Minibinder edits against an isopentenyl-diphosphate isomerase

A phenylalanine on one of the target's strands marked this site, with aliphatic side chains from neighbouring strands and helices around it. The target was the Nudix hydrolase domain of isopentenyl-diphosphate Delta-isomerase from Streptomyces avermitilis, and the binder was a helical protein of 63 residues. All structures and outcomes here were computed rather than measured, and real binding may differ.

Target: QLHRAFSVFLFDEQGRLLLQQRALGKYHSPGVWSNTCCGHPYPGEAPFAAAARRTHEELGVSPSLLAEAGTVRYNHPDPDSGLVEQEFNHLFVGLVQSPLRPDAEEIGDTAFVTAAELAERHAKDPFSSWFMTVLDAA

Starting binder: DWLRGFYYLAYLAKYLAENGIQNSKVIRRLRKEMKKVVDDKKLSEEEKKEEFKKIVERVIKEQ

This is the structural model for those sequences.
Amino acid sequence: QLHRAFSVFLFDEQGRLLLQQRALGKYHSPGVWSNTCCGHPYPGEAPFAAAARRTHEELGVSPSLLAEAGTVRYNHPDPDSGLVEQEFNHLFVGLVQSPLRPDAEEIGDTAFVTAAELAERHAKDPFSSWFMTVLDAA
Amino acid sequence: DWLRGFYYLAYLAKYLAENGIQNSKVIRRLRKEMKKVVDDKKLSEEEKKEEFKKIVERVIKEQ
């Protein structure tokens, strides 16, 4: 079955992308870096609502701009089934202009990065396996 | 080419915020036009920036 997802990309006024590092206690991808916020909407929840809700829950921000930037389909292995699952991923962009209030149970760290800094971090730090795929397809 | 995706998202956010663009129809048009530019391998990065500015100005003027 096709899974619905959202991915949020928030930028600062300098055009730097806000990254998050997942807390070590999280079940999926603990301790890895990714875009600002990702997740799956609740049943019946619109992807926009889910994106806004999780961004606020994880990072303590409700950006004044949050806009759908497109959709991406991608496949990833499901270790439980041994099959490749498809996700239909709604992409959102926005600006963050206020201080973050990260939830330490969700977020281990954050960083604002230029494209060059992202390349450097990706070479040195663990990132979600789909992060660059989503950027490439955006 | 993840770099094109990074700049597409960054410029979309920048121009929507700077121009107060909230209309979903306008946003979808801007997305389509900007993606044509980011996907054009014949344009340099500086030429892409110039094309983005032209696209945004045209879209706003036609409102």

1. The first variant made binder edits R4->S, A17->V and R31->M. R4 had hydrogen-bonded to the backbone of target D136 and A138, A17 had touched target L95, and R31 had bonded to the backbone of target E68 and lain against A69. The prediction was a large regression from the start. V17 added target L65 and M31 stayed beside E68 and A69, but both arginines' bonds were gone. The contacts did not single out a cause.

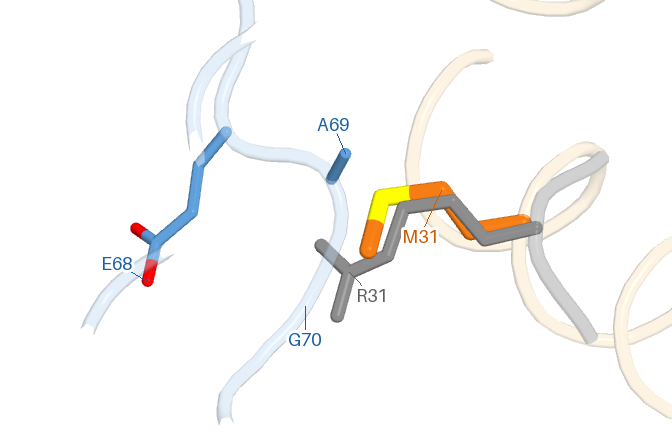
R31->M beside target E68, A69 and G70, with the old side chain gray, the new one orange and target residues blue. Each close-up shows one of several predicted models, with close polar atoms joined by dashes; some don't hold up in repeat predictions, and the text doesn't count them.

2. Next came A10->V, L12->S and R31->K. Binder A10 had rested on target F11, L12 on target A69 and V93, and R31 against E68 and A69. There was reason to expect much weaker binding, and the binder could not be placed with confidence. A small polar serine may have left the greasy patch under L12 uncovered, though the edits could not be separated.

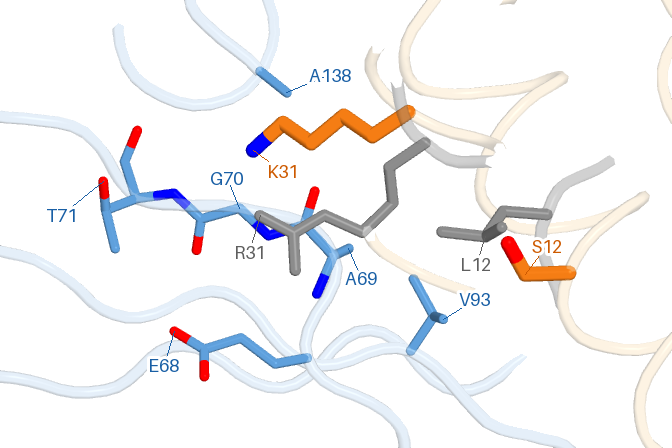
R31->K and L12->S, laid onto the earlier design's pose, near target E68, A69 and V93.

3. This variant combined F6->L, Y7->R and I27->N. Binder F6 had covered target F11, L17, T114, A115 and L118, while Y7 grazed target A115 and I27 grazed A67 and E68. Predicted affinity fell sharply. L6 no longer reached T114 or L118, and R7 found no partner. N27 bonded to the E68 backbone, but backbone bonds from binder D1, R4 and Y8 were lost. Leucine probably filled this hollow less well than the ring.

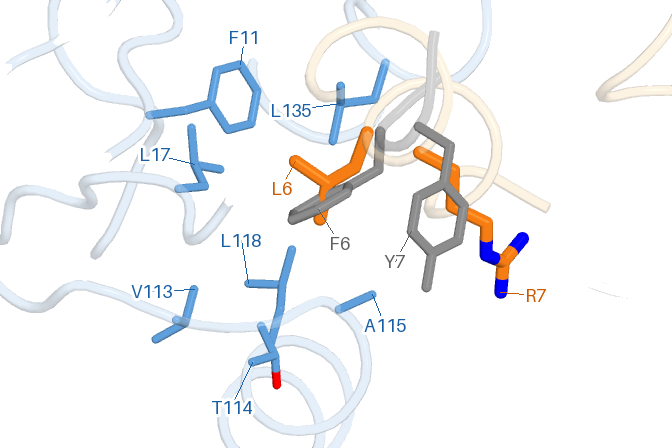
F6->L and Y7->R near target F11, L17, T114, A115 and L118.

4. The edits were Y8->K, A13->P and R31->Q. Binder Y8 had bonded to the target A69 backbone and leaned on A138, A13 had touched target V93, and R31 had bonded to E68. The predicted call was greatly reduced binding. K8 and Q31 found backbone partners in A138 and A69, and P13 added target G94 and L95, but binder L12 left A69 and A17 left L95. Proline, which lacks an amide hydrogen, may have distorted the first helix.

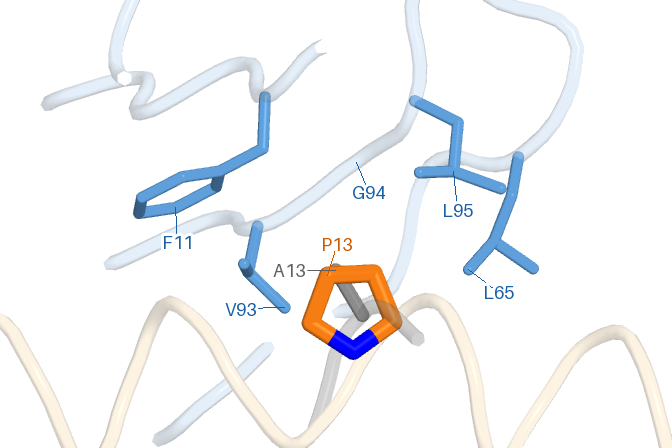
A13->P near target V93, G94 and L95.

5. Here the edits were A10->F, A17->Q and D39->R. The binder alanines had touched target F11 and L95 respectively, and D39 had no lasting partner. With these adopted, the target was expected to be held more tightly, and this became the running best. F10 spread over target F11, E13, G15 and L95. Q17 hydrogen-bonded to target S64 and Q97 while lying on L65 and L95, and R39 made no stable contact. Binder R4 lost its backbone bonds, so those seemed dispensable. The larger side chains at 10 and 17 plausibly covered surface that alanine had left open.

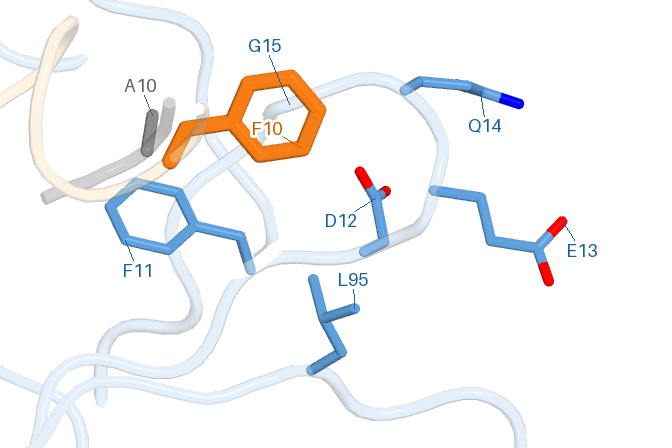
A10->F near target F11, E13, G15 and L95.

6. On that design came Y8->V, R31->Y and Q63->N. Binder Y8 now bonded to the target A138 backbone, R31 bonded to the backbone of A69, T71 and A138 and touched L91, and Q63 was free. The model showed essentially no change from the running best, which stayed. V8 only brushed A138, while Y31 lay on A69 and A138. Binder L9 gained target F9 and A138, and L12 regained A69, so nonpolar contact may have offset the lost bonds.

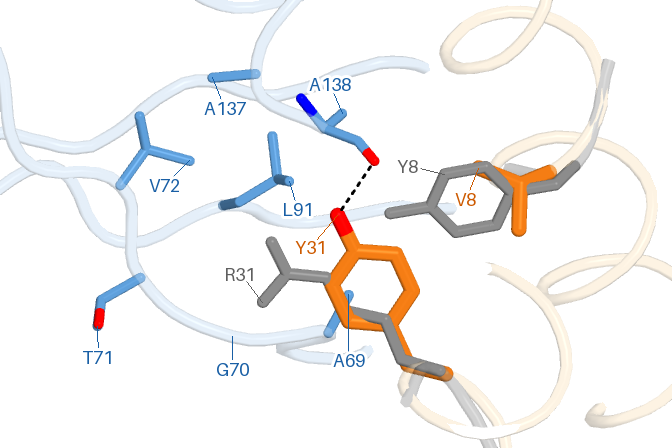
R31->Y and Y8->V near target A69, T71, L91 and A138.

7. This variant made L3->A, F10->N and Q17->I. Binder L3 had skimmed target A115, F10 had covered the surface around F11, and Q17 had bonded to S64 and Q97. Binding was expected to be much weaker. A3 lost contact, N10 kept F11 and bonded to the G15 backbone but gave up E13 and L95, and I17 made only nonpolar contacts, with L65, G94 and L95. Losing the ring and the glutamine's bonds together was a plausible cause.

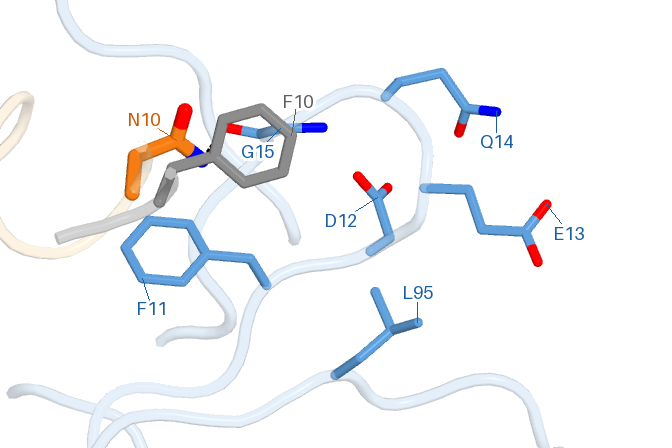
F10->N near target F11, E13, G15 and L95.

8. The next edits were G5->F, L12->F and K14->E. Binder G5 had been just within reach of target L135, L12 had sat on V93, and K14 had grazed L95. Computed affinity dropped steeply, and no reliable binding mode emerged. Either new ring could have crowded the helix off the target, though that remained a guess.

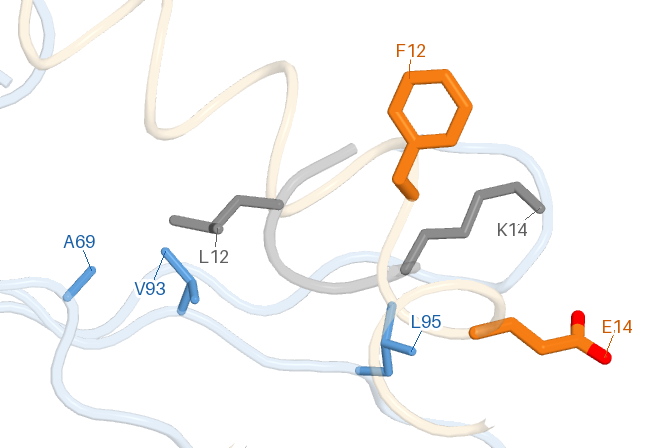
K14->E and L12->F, laid onto the earlier design's pose, near target A69, V93 and L95.

9. Y8->V and R31->Y returned, this time with Y15->H. Binder Y8 and R31 had held the target backbone around A138 and A69, and Y15 had no lasting contact. The prediction was enhanced binding, and all three edits passed into the running best. Y31 again lay on A69 and A138, and binder L9 and L12 gained the same contacts as in variant 6. That variant differed only at binder positions 15 and 63, neither steadily touching the target, so the contacts did not explain the different outcome.

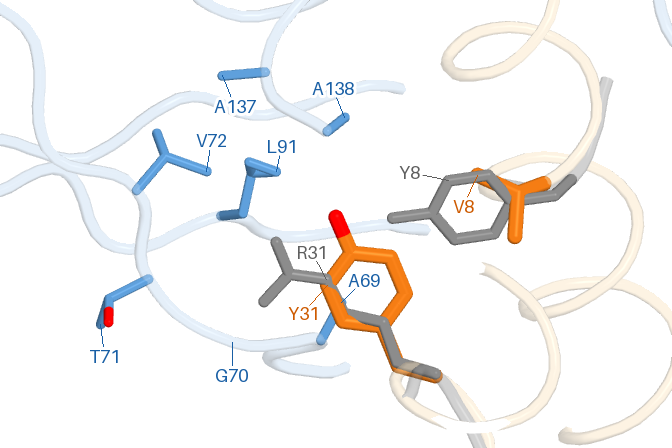
R31->Y and Y8->V beside target A69, T71, L91 and A138.

10. Then came D1->N, G5->S and S24->E. Binder D1 had bonded through its backbone to target D136, G5 had skimmed L135 and A138, and S24 was free. The target was predicted to be held about equally tightly, and the edits were not kept. S5 bonded to the L135 backbone, but N1 only grazed D136, and E24 brought its negative charge close to target E68. Gains and losses may have cancelled.

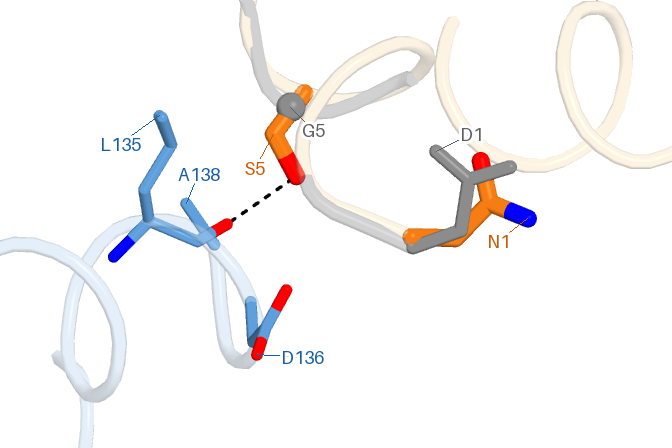
G5->S and D1->N near target L135, D136 and A138.

11. This variant carried L12->V, R28->K and Y31->F. Binder L12 had rested on target A69 and V93, R28 had brushed A69, and Y31 had covered A69 and A138. It was modelled as a large regression from the running best. V12 and K28 lost touch with the target, F31 traded A138 for V93, and binder L9 left target L91. Valine was probably too short to reach the strands, and it also suits a helix less well than leucine.

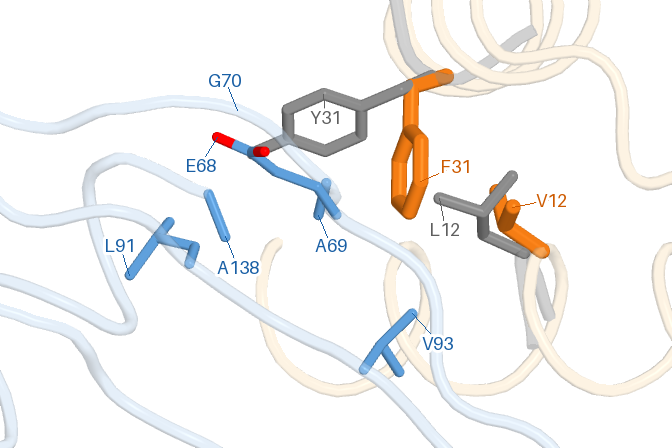
Y31->F and L12->V near target A69, L91, V93 and A138.

12. The edits were W2->A, G5->M and R39->E. Binder W2 had spanned target A115, L118, A119, M132 and L135, G5 had been close to L135, and R39 by now bonded to the A138 backbone. Binding was expected to be neither stronger nor weaker, and the running best stood. A2 kept only M132 and L135, M5 settled on L135, and E39 had no partner. Either methionine made up for some of the missing ring, or tryptophan mattered less than its footprint suggested.

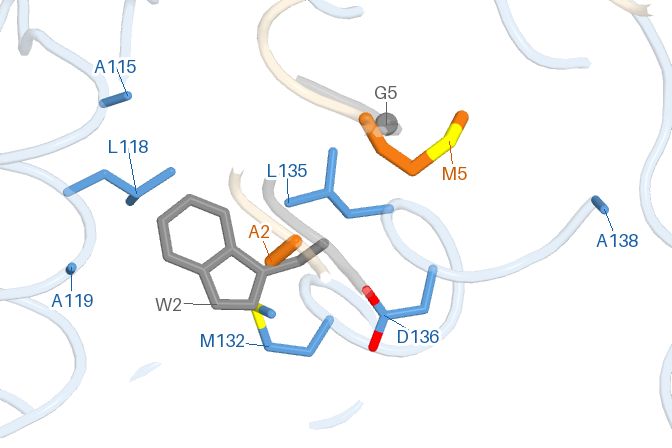
W2->A and G5->M near target A115, L118, A119, M132 and L135.

13. Next were Y7->F, L9->A and L16->F. Binder Y7 had touched target A115, L9 had nestled among F9, F11, L91, V93 and A138, and L16 had touched L65. Predicted affinity was greatly reduced, and the model could not settle on a placement. Emptying the hydrophobic centre with alanine seemed the likeliest cause, although the new ring at 16 may have contributed.

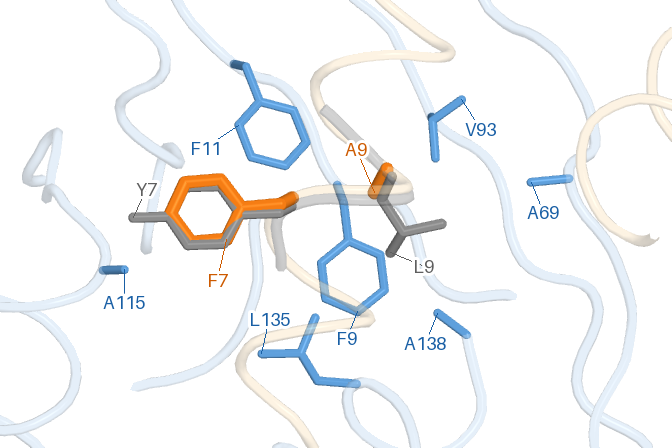
L9->A and Y7->F near target F9, F11, V93 and A115.

14. This variant made Q17->S, N19->Y and R39->N. Binder Q17 had bonded to target S64 and lain on L65 and L95, N19 was free, and R39 had bonded to A138. The computed call was little effect on binding, so nothing was carried forward. S17 only skimmed the leucines, and Y19 and N39 found no partners. The hydrogen bonds at 17 and 39 therefore appeared inessential in this design.

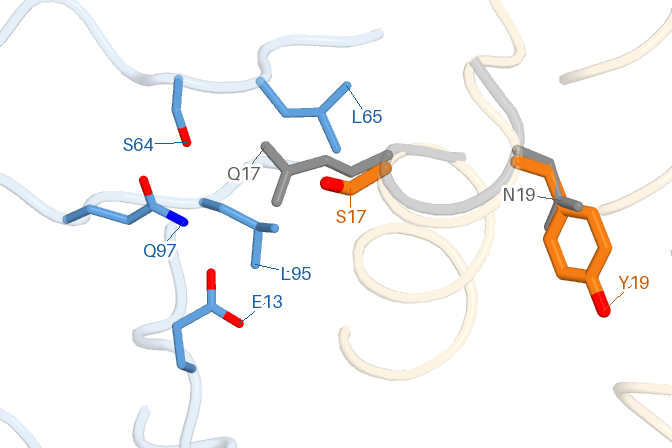
Q17->S and N19->Y near target S64, L65, L95 and Q97.

15. The edits were V8->A, A13->L and R28->Y. Binder V8 and R28 had lightly touched target A138 and A69 respectively, and A13 had sat against V93, G94 and L95. The target was predicted to be held far more weakly. A8 lost contact, Y28 reached target G70, and L13 added F11 and L65, but binder L9 came off L91 and V93. The bulkier residue at 13 may have propped the helix away from the strands.

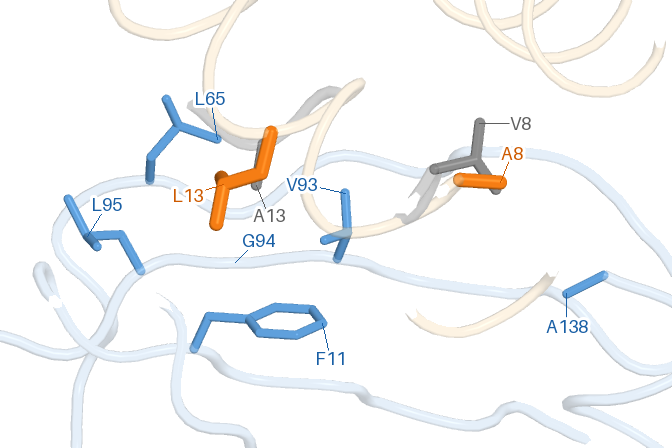
A13->L and V8->A near target F11, L65, V93, L95 and A138.

16. This variant combined L9->V, F10->R and L12->G. Binder L9 had filled the hydrophobic centre, F10 had lain on target F11 and G15, and L12 on A69 and V93. The prediction was a severe regression, with no trustworthy model of the complex. Shortening both leucines and putting a charge beside F11 probably removed too much nonpolar contact, and glycine may have loosened the helix.

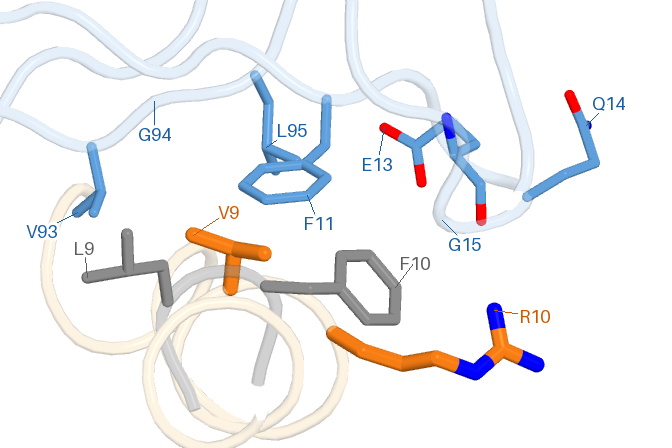
L9->V and F10->R, laid onto the earlier design's pose, near target F11, G15, V93 and L95.

The best design overall was variant 9, carrying Y8->V, A10->F, Y15->H, A17->Q, R31->Y and D39->R. It was predicted to bind better than the start, with a confidently modelled interface.

Final binder: DWLRGFYVLFYLAKHLQENGIQNSKVIRRLYKEMKKVVRDKKLSEEEKKEEFKKIVERVIKEQ

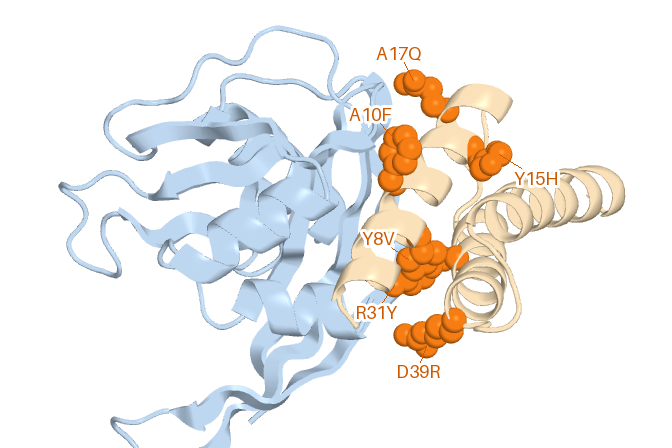
The whole final complex, with the target pale blue, the binder pale orange and side chains that differ from the start as orange spheres.

Edits always came in groups, so each preference was an inference. The predictions favored a nonpolar face on the binder's first helix, fitted to target F11 and V93. That meant leucine at binder 9 in the hydrophobic centre, leucine at 12 over target A69 and V93, phenylalanine at 6 and 10 around target F11, and a small alanine at 13. Tyrosine at binder 31 and glutamine at 17 suited the edges, while positions 2, 17 and 39 tolerated smaller side chains in some combinations. The predictions argued against shortening either central leucine, placing a ring at 12, putting proline or bulk at 13, or making 10 polar.